Client: My target is a C_GCAxxG_C_C family protein, and my binder is a nanobody.

Target sequence: MSDTTSKRVEEALNKHAKGYNCAQSVSCAFCDKTGIEEETMFRFTEGMGLGMGGMEGTCGAISAAAVLSGLKNSSARLDKPDSKRSSHEASKKCLSEFKEQNKSVICKDLKGIETGTVLRSCNDCIADAVRIIDHELFGEE

Starting nanobody: DVQLVESGGGLVQPGGSLRLSCAASESDLSPLDIAWYRQGPGEQRELVAVILDTGTPKYADSVKGRFTISRDNAKNMVYLLMSNLRPEDTAVYYCNRLDDEPWGQGTQVTVSS

Co-folded model of the target and the binder:
């Protein structure tokens, strides 16, 4: 893991320790790559945590990849949208890698609420997501 | 930052009941998702119940129908009512925020035949 990626993982985990949810932790750790102010990113991603509020949705840590894929890949042509495929492909790649690594992308599965067995801790999900996003969306530049 | 203290464990016969309590002295629990975990001898820690900040409870399949998680905002407490206890419920029980946090000492529940 590159020194830059290790530093970004540490930053995301520090944010989580301060009380950011997993989506906020991952997304805000990439604000330097997107130009989005941290306060704005924090508010934008808040509802994505806890599997979109009730554990039934996608893990907030890897859902950050969808937000960041759009911020990186979108042409922002409001009158003639033309970049959906590029954003979808990037987001799908990140989620697929997370799923292959962790067996699920669903919050309740990862936390093990039905089975009693944790598949991946929240901090590990954050670290995994940061590594995947850094590699797939931003390369090792 | 959030320190949670478990209590209410003890020795009980199979089929018996216990109510565990989860208290915080310095933090308001009402906006938090609180979970009960347990760890039996030589076993991995497992999640047994969650109460979300909305009041919605969720249960592991192994305890569904026998355990009830609840909260009392006026007392800043979360409870786990365990009914129809079985020897396999023997464990140290911990409460914590649903996300990873430092663990307390826990409270021992022993179900002895």
């Amino acid at each position: 893991m590159s020194d830059t990626t290790s530093k970004r993982v540490e930053e995301a985990l520090n944010k989580h320790a301060k009380g950011y949810n997993c989506a906020q932790s991952v997304s805000c750790a990439f604000c330097d790559k997107t130009g989005i102010e941290e306060e704005t990113m924090f508010r934008f991603t808040e509802g994505m945590g806890l599997g979109m509020g009730g554990m039934e949705g996608t893990c907030g840590a890897i859902s950050a990849a969808a937000v960041l894929s759009g911020l990186k890949n979108s042409s922002a042509r409001l009158d003639k949208p033309d970049s959906k495929r590029s954003s979808h492909e990037a987001s799908k790649k990140c989620l697929s890698e997370f799923k292959e690594q962790n067996k699920s992308v669903i919050c309740k599965d990862l936390k093990g609420i039905e089975t009693g067995t944790v598949l991946r801790s929240c901090n590990d999900c954050i670290a995994d997501a940061v590594r995947i996003i850094d590699h797939e969306l931003f390369g090792e530049e | 930052d959030v320190q949670l203290v478990e209590s209410g464990g003890g020795l009980v016969q199979p089929g018996g009941s216990l109510r565990l309590s989860c208290a915080a002295s310095e933090s308001d629990l009402s906006p938090l998702d609180i979970a009960w975990y347990r760890q039996g001898p030589g076993e991995q820690r497992e999640l047994v119940a969650v109460i979300l900040d909305t009041g919605t409870p969720k249960y592991a399949d192994s305890v569904k129908g026998r355990f009830t998680i609840s909260r009392d905002n006026a007392k800043n407490m979360v409870y786990l009512l365990m009914s129809n206890l079985r020897p396999e419920d023997t464990a140290v029980y911990y409460c914590n925020r649903l996300d990873d946090e430092p663990w307390g000492q826990g409270t021992q529940v022993t179900v002895s035949s």

What is the site like?

Consultant: It combines helical residues, including the target's H16, K111 and C122, with loops bearing L50, M55 and I113. Numbering runs sequentially along each chain, without an antibody scheme. All structures and outcomes here are computed, not measured, with binding changes reflecting how a structure prediction model rates each variant's interface.

Client: What does D33->E/L98->P/D99->S do to the nanobody?

Consultant: D33 in CDR1 grazes the target's L50. In CDR3, L98 rests against target M55 and K111, while D99 touches H16 and C122 and forms a salt bridge with K111. The modelled interface deteriorates, and no reliable pose emerges. Proline may distort the loop, and serine cannot keep the salt bridge.

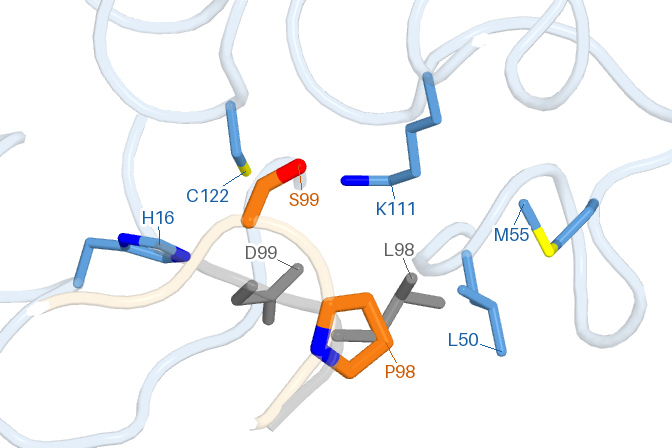
D99->S and L98->P overlaid on the earlier pose near target H16, M55, K111 and C122, with old side chains gray, new ones orange and target residues blue. Only one of the repeated predictions is pictured each time, with dashes for its possible hydrogen bonds; the text follows the consensus of the predictions, so the two can differ.

Client: And D33->L/L52->F/L98->E?

Consultant: Alongside positions 33 and 98, this changes L52 in CDR2, which lies against target L50. Predicted binding is weaker, with no dependable placement. Putting a charge beside target M55 could be costly, though any of the mutations may be responsible.

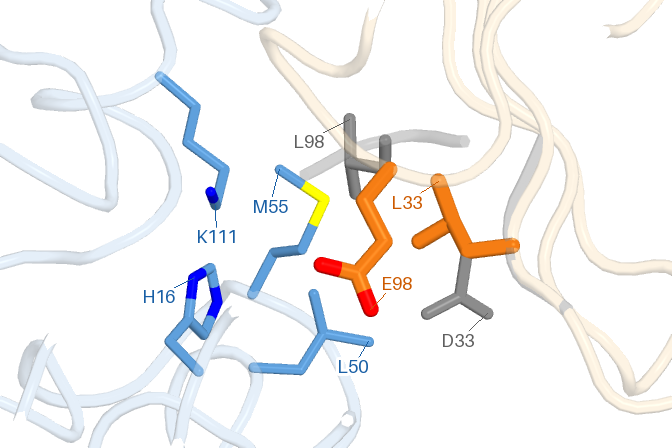
L98->E and D33->L overlaid on the earlier pose, near target L50, M55 and K111.

Client: How about V50->W/K58->F in CDR2?

Consultant: Both residues touch target I113, and K58 also meets M55 and pairs with E56. The variant underperforms in silico. Its pose is uncertain, but two aromatic rings may crowd I113. The starting nanobody remains the working design.

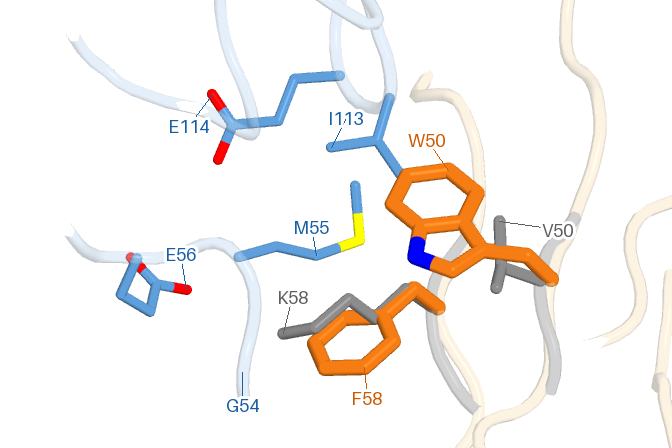
K58->F and V50->W overlaid on the earlier pose, near target M55, E56 and I113.

Client: What about D33->E/Y59->A?

Consultant: D33 only brushes target L50, as Y59 in CDR2 does I113. The modelled interface improves, making this the working design. E33 now sits against L50, plausibly through its extra methylene, while A59 stays marginal. The binder's L52 gains target G54 and M55, although its D61 comes near the like-charged target E114. Neither mutation can take sole credit.

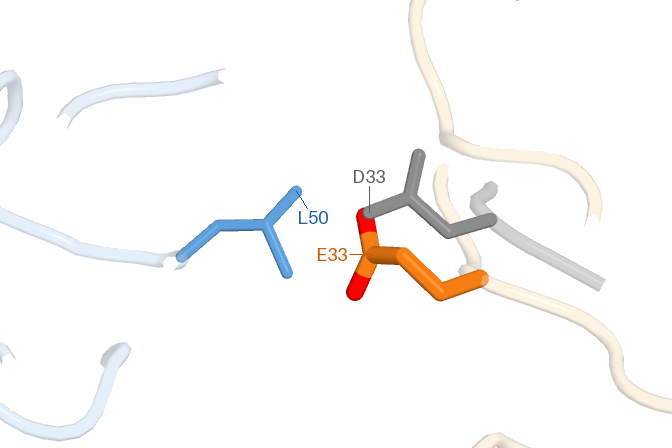
D33->E beside target L50.

Client: What happens with K58->N/D99->T?

Consultant: K58 currently touches target M55 and I113, pairs with E56 and hydrogen bonds to the G54 backbone. D99 contacts target K111, S121 and C122, with a salt bridge to K111 and a bond to the C122 backbone. Predicted binding is stronger, so both mutations carry forward. N58 hydrogen bonds to the I113 backbone, T99 meets H16 and C122, and the binder's D61 no longer has its close like-charge encounter. Those salt bridges seem dispensable.

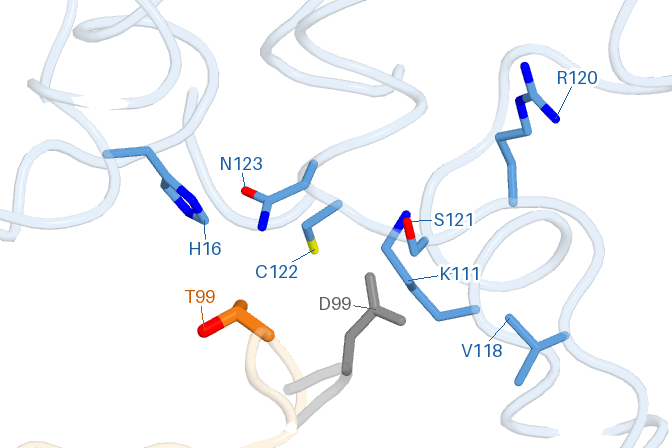
D99->T among target H16, K111, S121 and C122.

Client: And N58->D/T99->S?

Consultant: N58 bonds to the target's I113 backbone, and T99 touches H16 and C122. This variant underperforms badly in silico. D58 touches I113 without the bond, S99 keeps only C122, and the binder's L52 loses target G54 and M55. Aspartate lacks asparagine's side-chain donor and serine lacks threonine's methyl, so both could contribute.

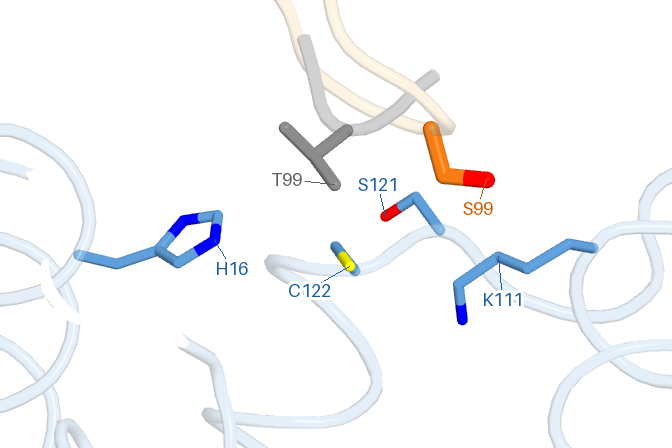
T99->S near target H16 and C122.

Client: What does L52->Q/L98->A give?

Consultant: L52 covers target L50, G54 and M55, and L98 also leans on M55. The modelled interface deteriorates sharply, leaving no trustworthy pose. Making one leucine polar and shortening the other probably removes hydrophobic cover from that patch.

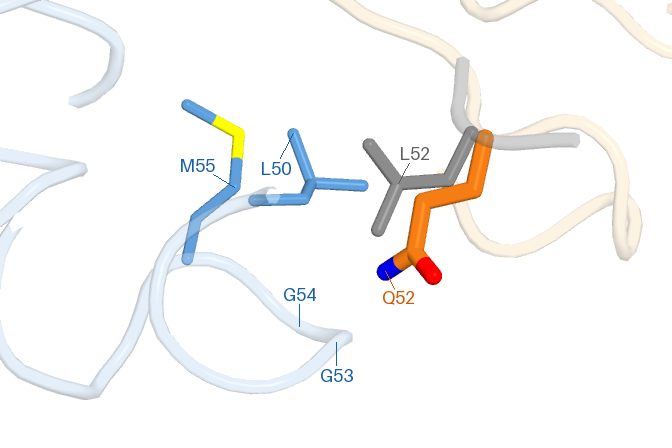
L52->Q overlaid on the earlier pose, near target L50, G54 and M55.

Client: How does P31->I/N58->L fare?

Consultant: P31 in CDR1 has no stable target contact, while N58 bonds to the target's I113 backbone. Predicted binding is weaker. I31 makes no lasting contact either, and L58 touches M55 and I113 but cannot supply that hydrogen bond. The added packing apparently fails to compensate.

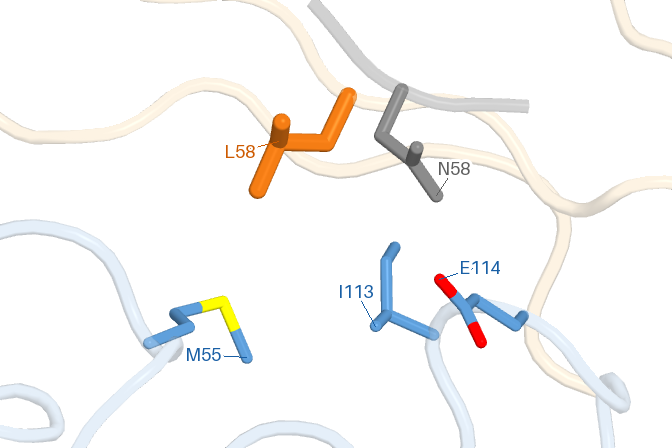
N58->L beside target M55 and I113.

Client: And P31->I/L32->F/D100->G?

Consultant: None of these residues, two in CDR1 and one in CDR3, touches the target consistently. The variant outperforms the working design in silico and replaces it. F32 settles on target G19, G100 skims S121, and I31 stays clear.

CDR3 also rearranges: R97 bonds to the target's H16 backbone, L98 pairs backbone to backbone with C122, and T99 makes a backbone bond with S121. L98 gives up its packing on M55, and T99 its packing on C122. Glycine's flexibility may permit the shift, and a ring suits the exposed backbone of G19, but their effects are not separated.

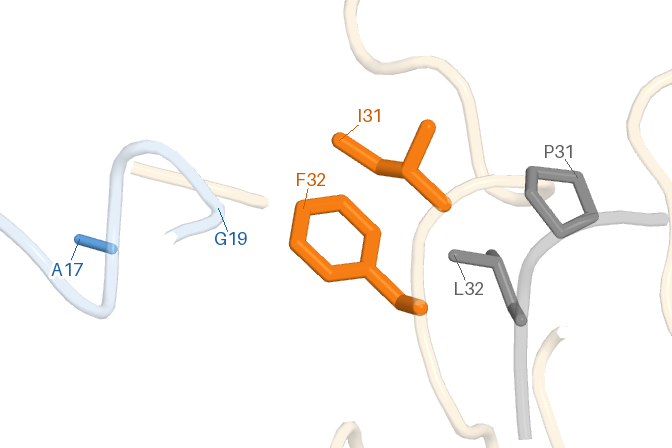
L32->F and P31->I near target A17 and G19.

Client: What about V50->I/R97->Y/T99->V?

Consultant: V50 touches target I113, R97 bonds to the H16 backbone, and T99 bonds to S121 and lies against N123. Predicted binding is much weaker. I50 adds M55, V99 touches H16 and N123 and moves its backbone bond to N123, and framework E46 meets target G116. Y97, however, holds no stable contact, so losing arginine's bond may outweigh those additions.

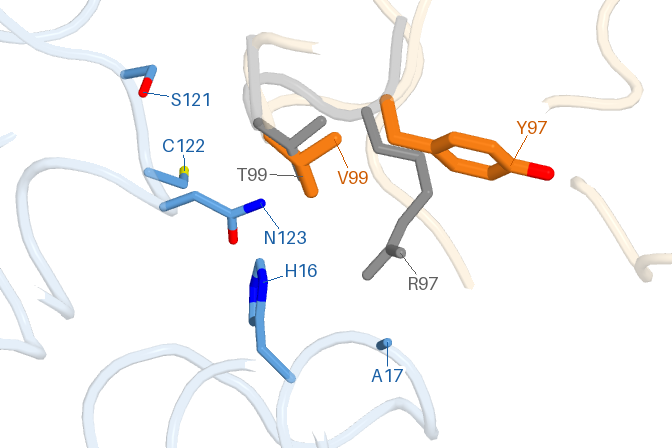
T99->V and R97->Y near target H16, S121 and N123.

Client: How about L98->F/T99->V?

Consultant: L98 has its backbone bond with target C122, and T99 engages S121 and N123. The modelled interface deteriorates. F98 keeps that bond and presses on M55, K111 and C122, but V99 retains only N123, and the binder's N58 loses its bond to target I113. The rigid ring may nudge neighbouring contacts out of alignment.

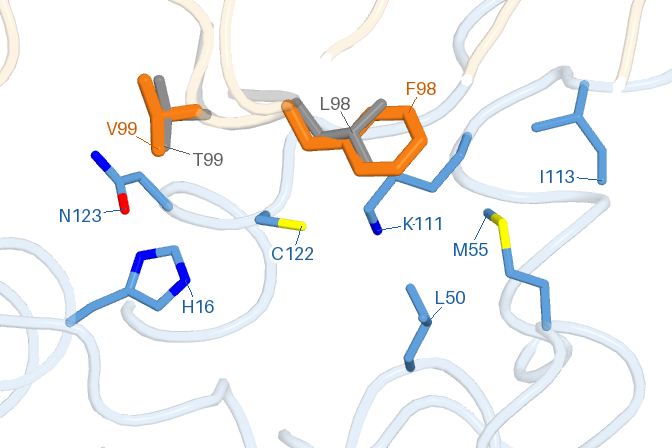
L98->F and T99->V among target M55, K111, C122 and N123.

Client: And E33->Y/R97->I?

Consultant: E33 lies against target L50, and R97 bonds to the H16 backbone. In silico, this underperforms by a wide margin and yields no convincing pose. Isoleucine's side chain cannot donate a hydrogen bond, and tyrosine may be too bulky beside L50.

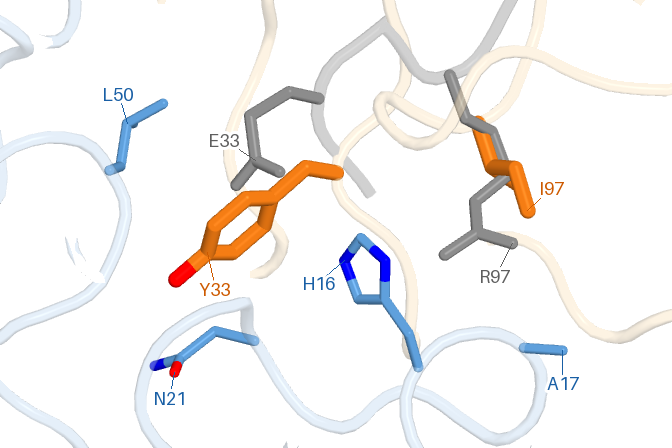
E33->Y and R97->I overlaid on the earlier pose, near target H16 and L50.

Client: What does L98->M/T99->V do?

Consultant: Again, L98 bonds through its backbone to target C122, and T99 engages S121 and N123. Predicted binding is stronger, and this becomes the working design. M98 keeps the bond and adds packing on M55 and K111, while V99 preserves both of threonine's contacts. The phenylalanine variant differs only at 98, so methionine is the better fit there, probably because its flexible chain fills the space without disturbing its neighbours.

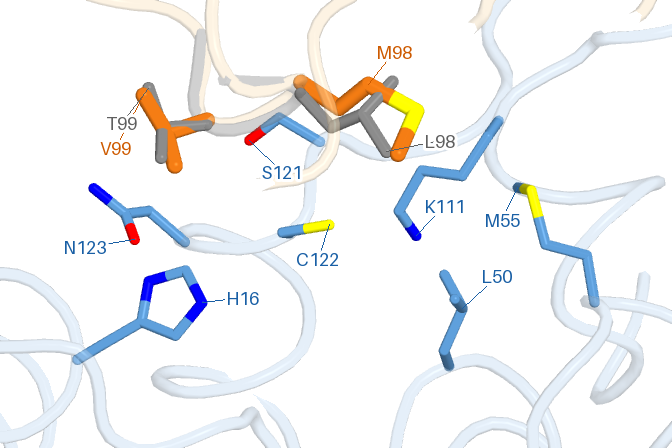
L98->M and T99->V among target M55, K111, S121, C122 and N123.

Client: And M98->L/G100->T?

Consultant: M98 touches target M55 and K111 and bonds with C122, while G100 just reaches S121. The modelled interface deteriorates markedly. L98 keeps the packing but not the bond, and T100 grazes N123. The binder's V99 shifts onto target K111, V118 and S121, losing its S121 bond and N123 contact. Leucine made the C122 bond in an earlier design, so I suspect that replacing glycine reshapes the loop.

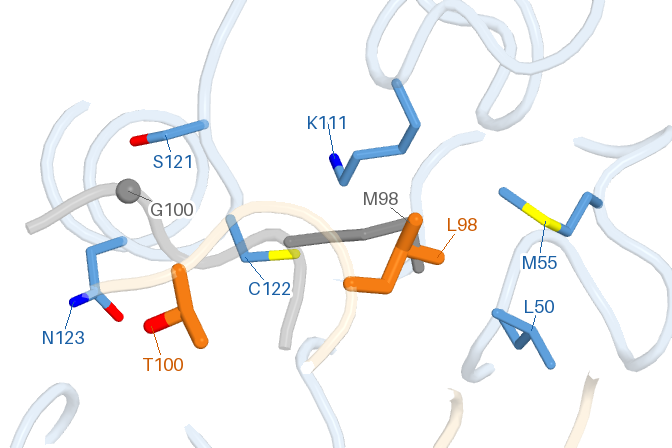
M98->L and G100->T near target M55, K111, S121 and C122.

Client: What about R97->L/E101->P?

Consultant: R97 bonds to the target's H16 backbone, whereas E101 in CDR3 has no regular contact. Predicted binding is far weaker. Neither new residue engages the target steadily. The missing arginine bond is a likely cause, though proline could also strain the loop.

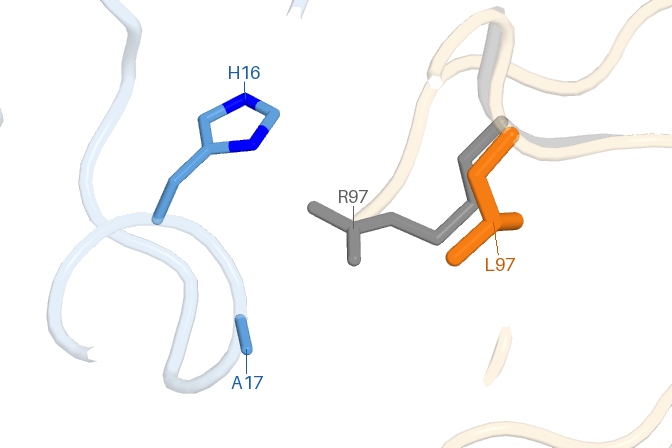
R97->L near target H16 and A17.

Client: And R97->S/V99->F?

Consultant: R97 holds the target's H16 backbone, and V99 bonds to S121 and touches N123. The variant greatly underperforms in silico. S97 makes no stable contact, F99 moves onto K111 and C122, and the binder's N58 loses its bond to target I113. Serine is probably too short to stand in for arginine, and the ring may displace the loop.

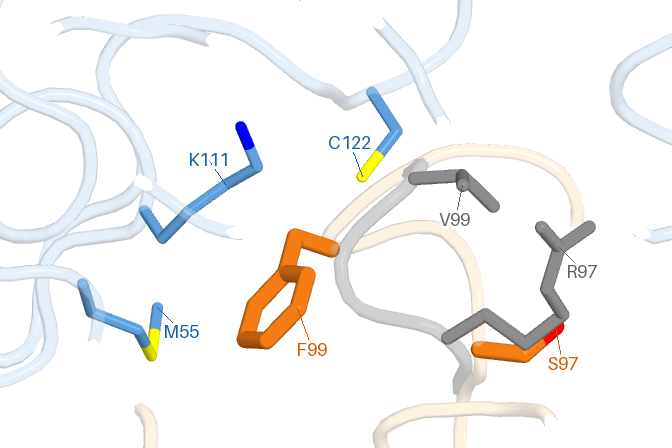
V99->F and R97->S near target M55, K111 and C122, with the old binder overlaid on the new pose.

Client: Which design is best overall?

Consultant: The working design, carrying P31->I/L32->F/D33->E/K58->N/Y59->A/L98->M/D99->V/D100->G. Its predicted binding is much stronger than the starting nanobody's, and its interface is modelled with confidence.

Final nanobody: DVQLVESGGGLVQPGGSLRLSCAASESDLSIFEIAWYRQGPGEQRELVAVILDTGTPNAADSVKGRFTISRDNAKNMVYLLMSNLRPEDTAVYYCNRMVGEPWGQGTQVTVSS

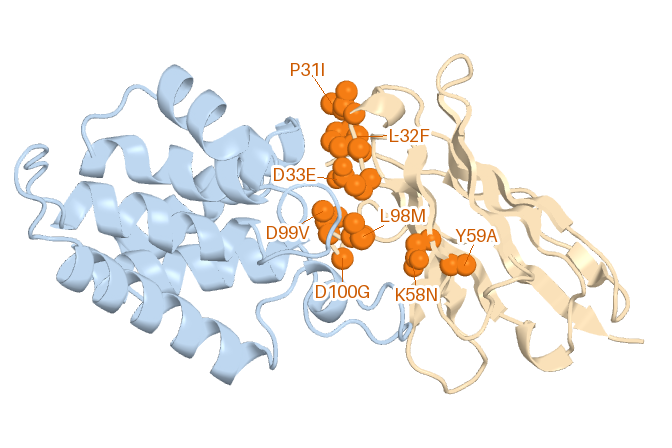
The whole final complex, with the target pale blue, the binder pale orange and side chains that differ from the start as orange spheres.

Client: So what does this target want from a binder?

Consultant: The predictions favor backbone hydrogen bonds supported by moderately sized hydrophobic side chains. In CDR3, that means arginine at 97 for the target's H16 backbone, flexible methionine at 98 for M55, K111 and C122, a small branched residue at 99 for S121 and N123, and glycine at 100.

In CDR2, they favor V50 against target I113, L52 over L50 and M55, and an amide at 58 to bond with the I113 backbone. CDR1 places F32 on target G19 and E33 on L50, while framework L47 and D61 make backbone bonds with target G116 and E114.

They disfavor replacing R97 or G100, aromatic bulk at 50, 98 or 99, a polar residue at 52, and aspartate or leucine at 58. Because the mutations come in combinations, most of these preferences remain inferences.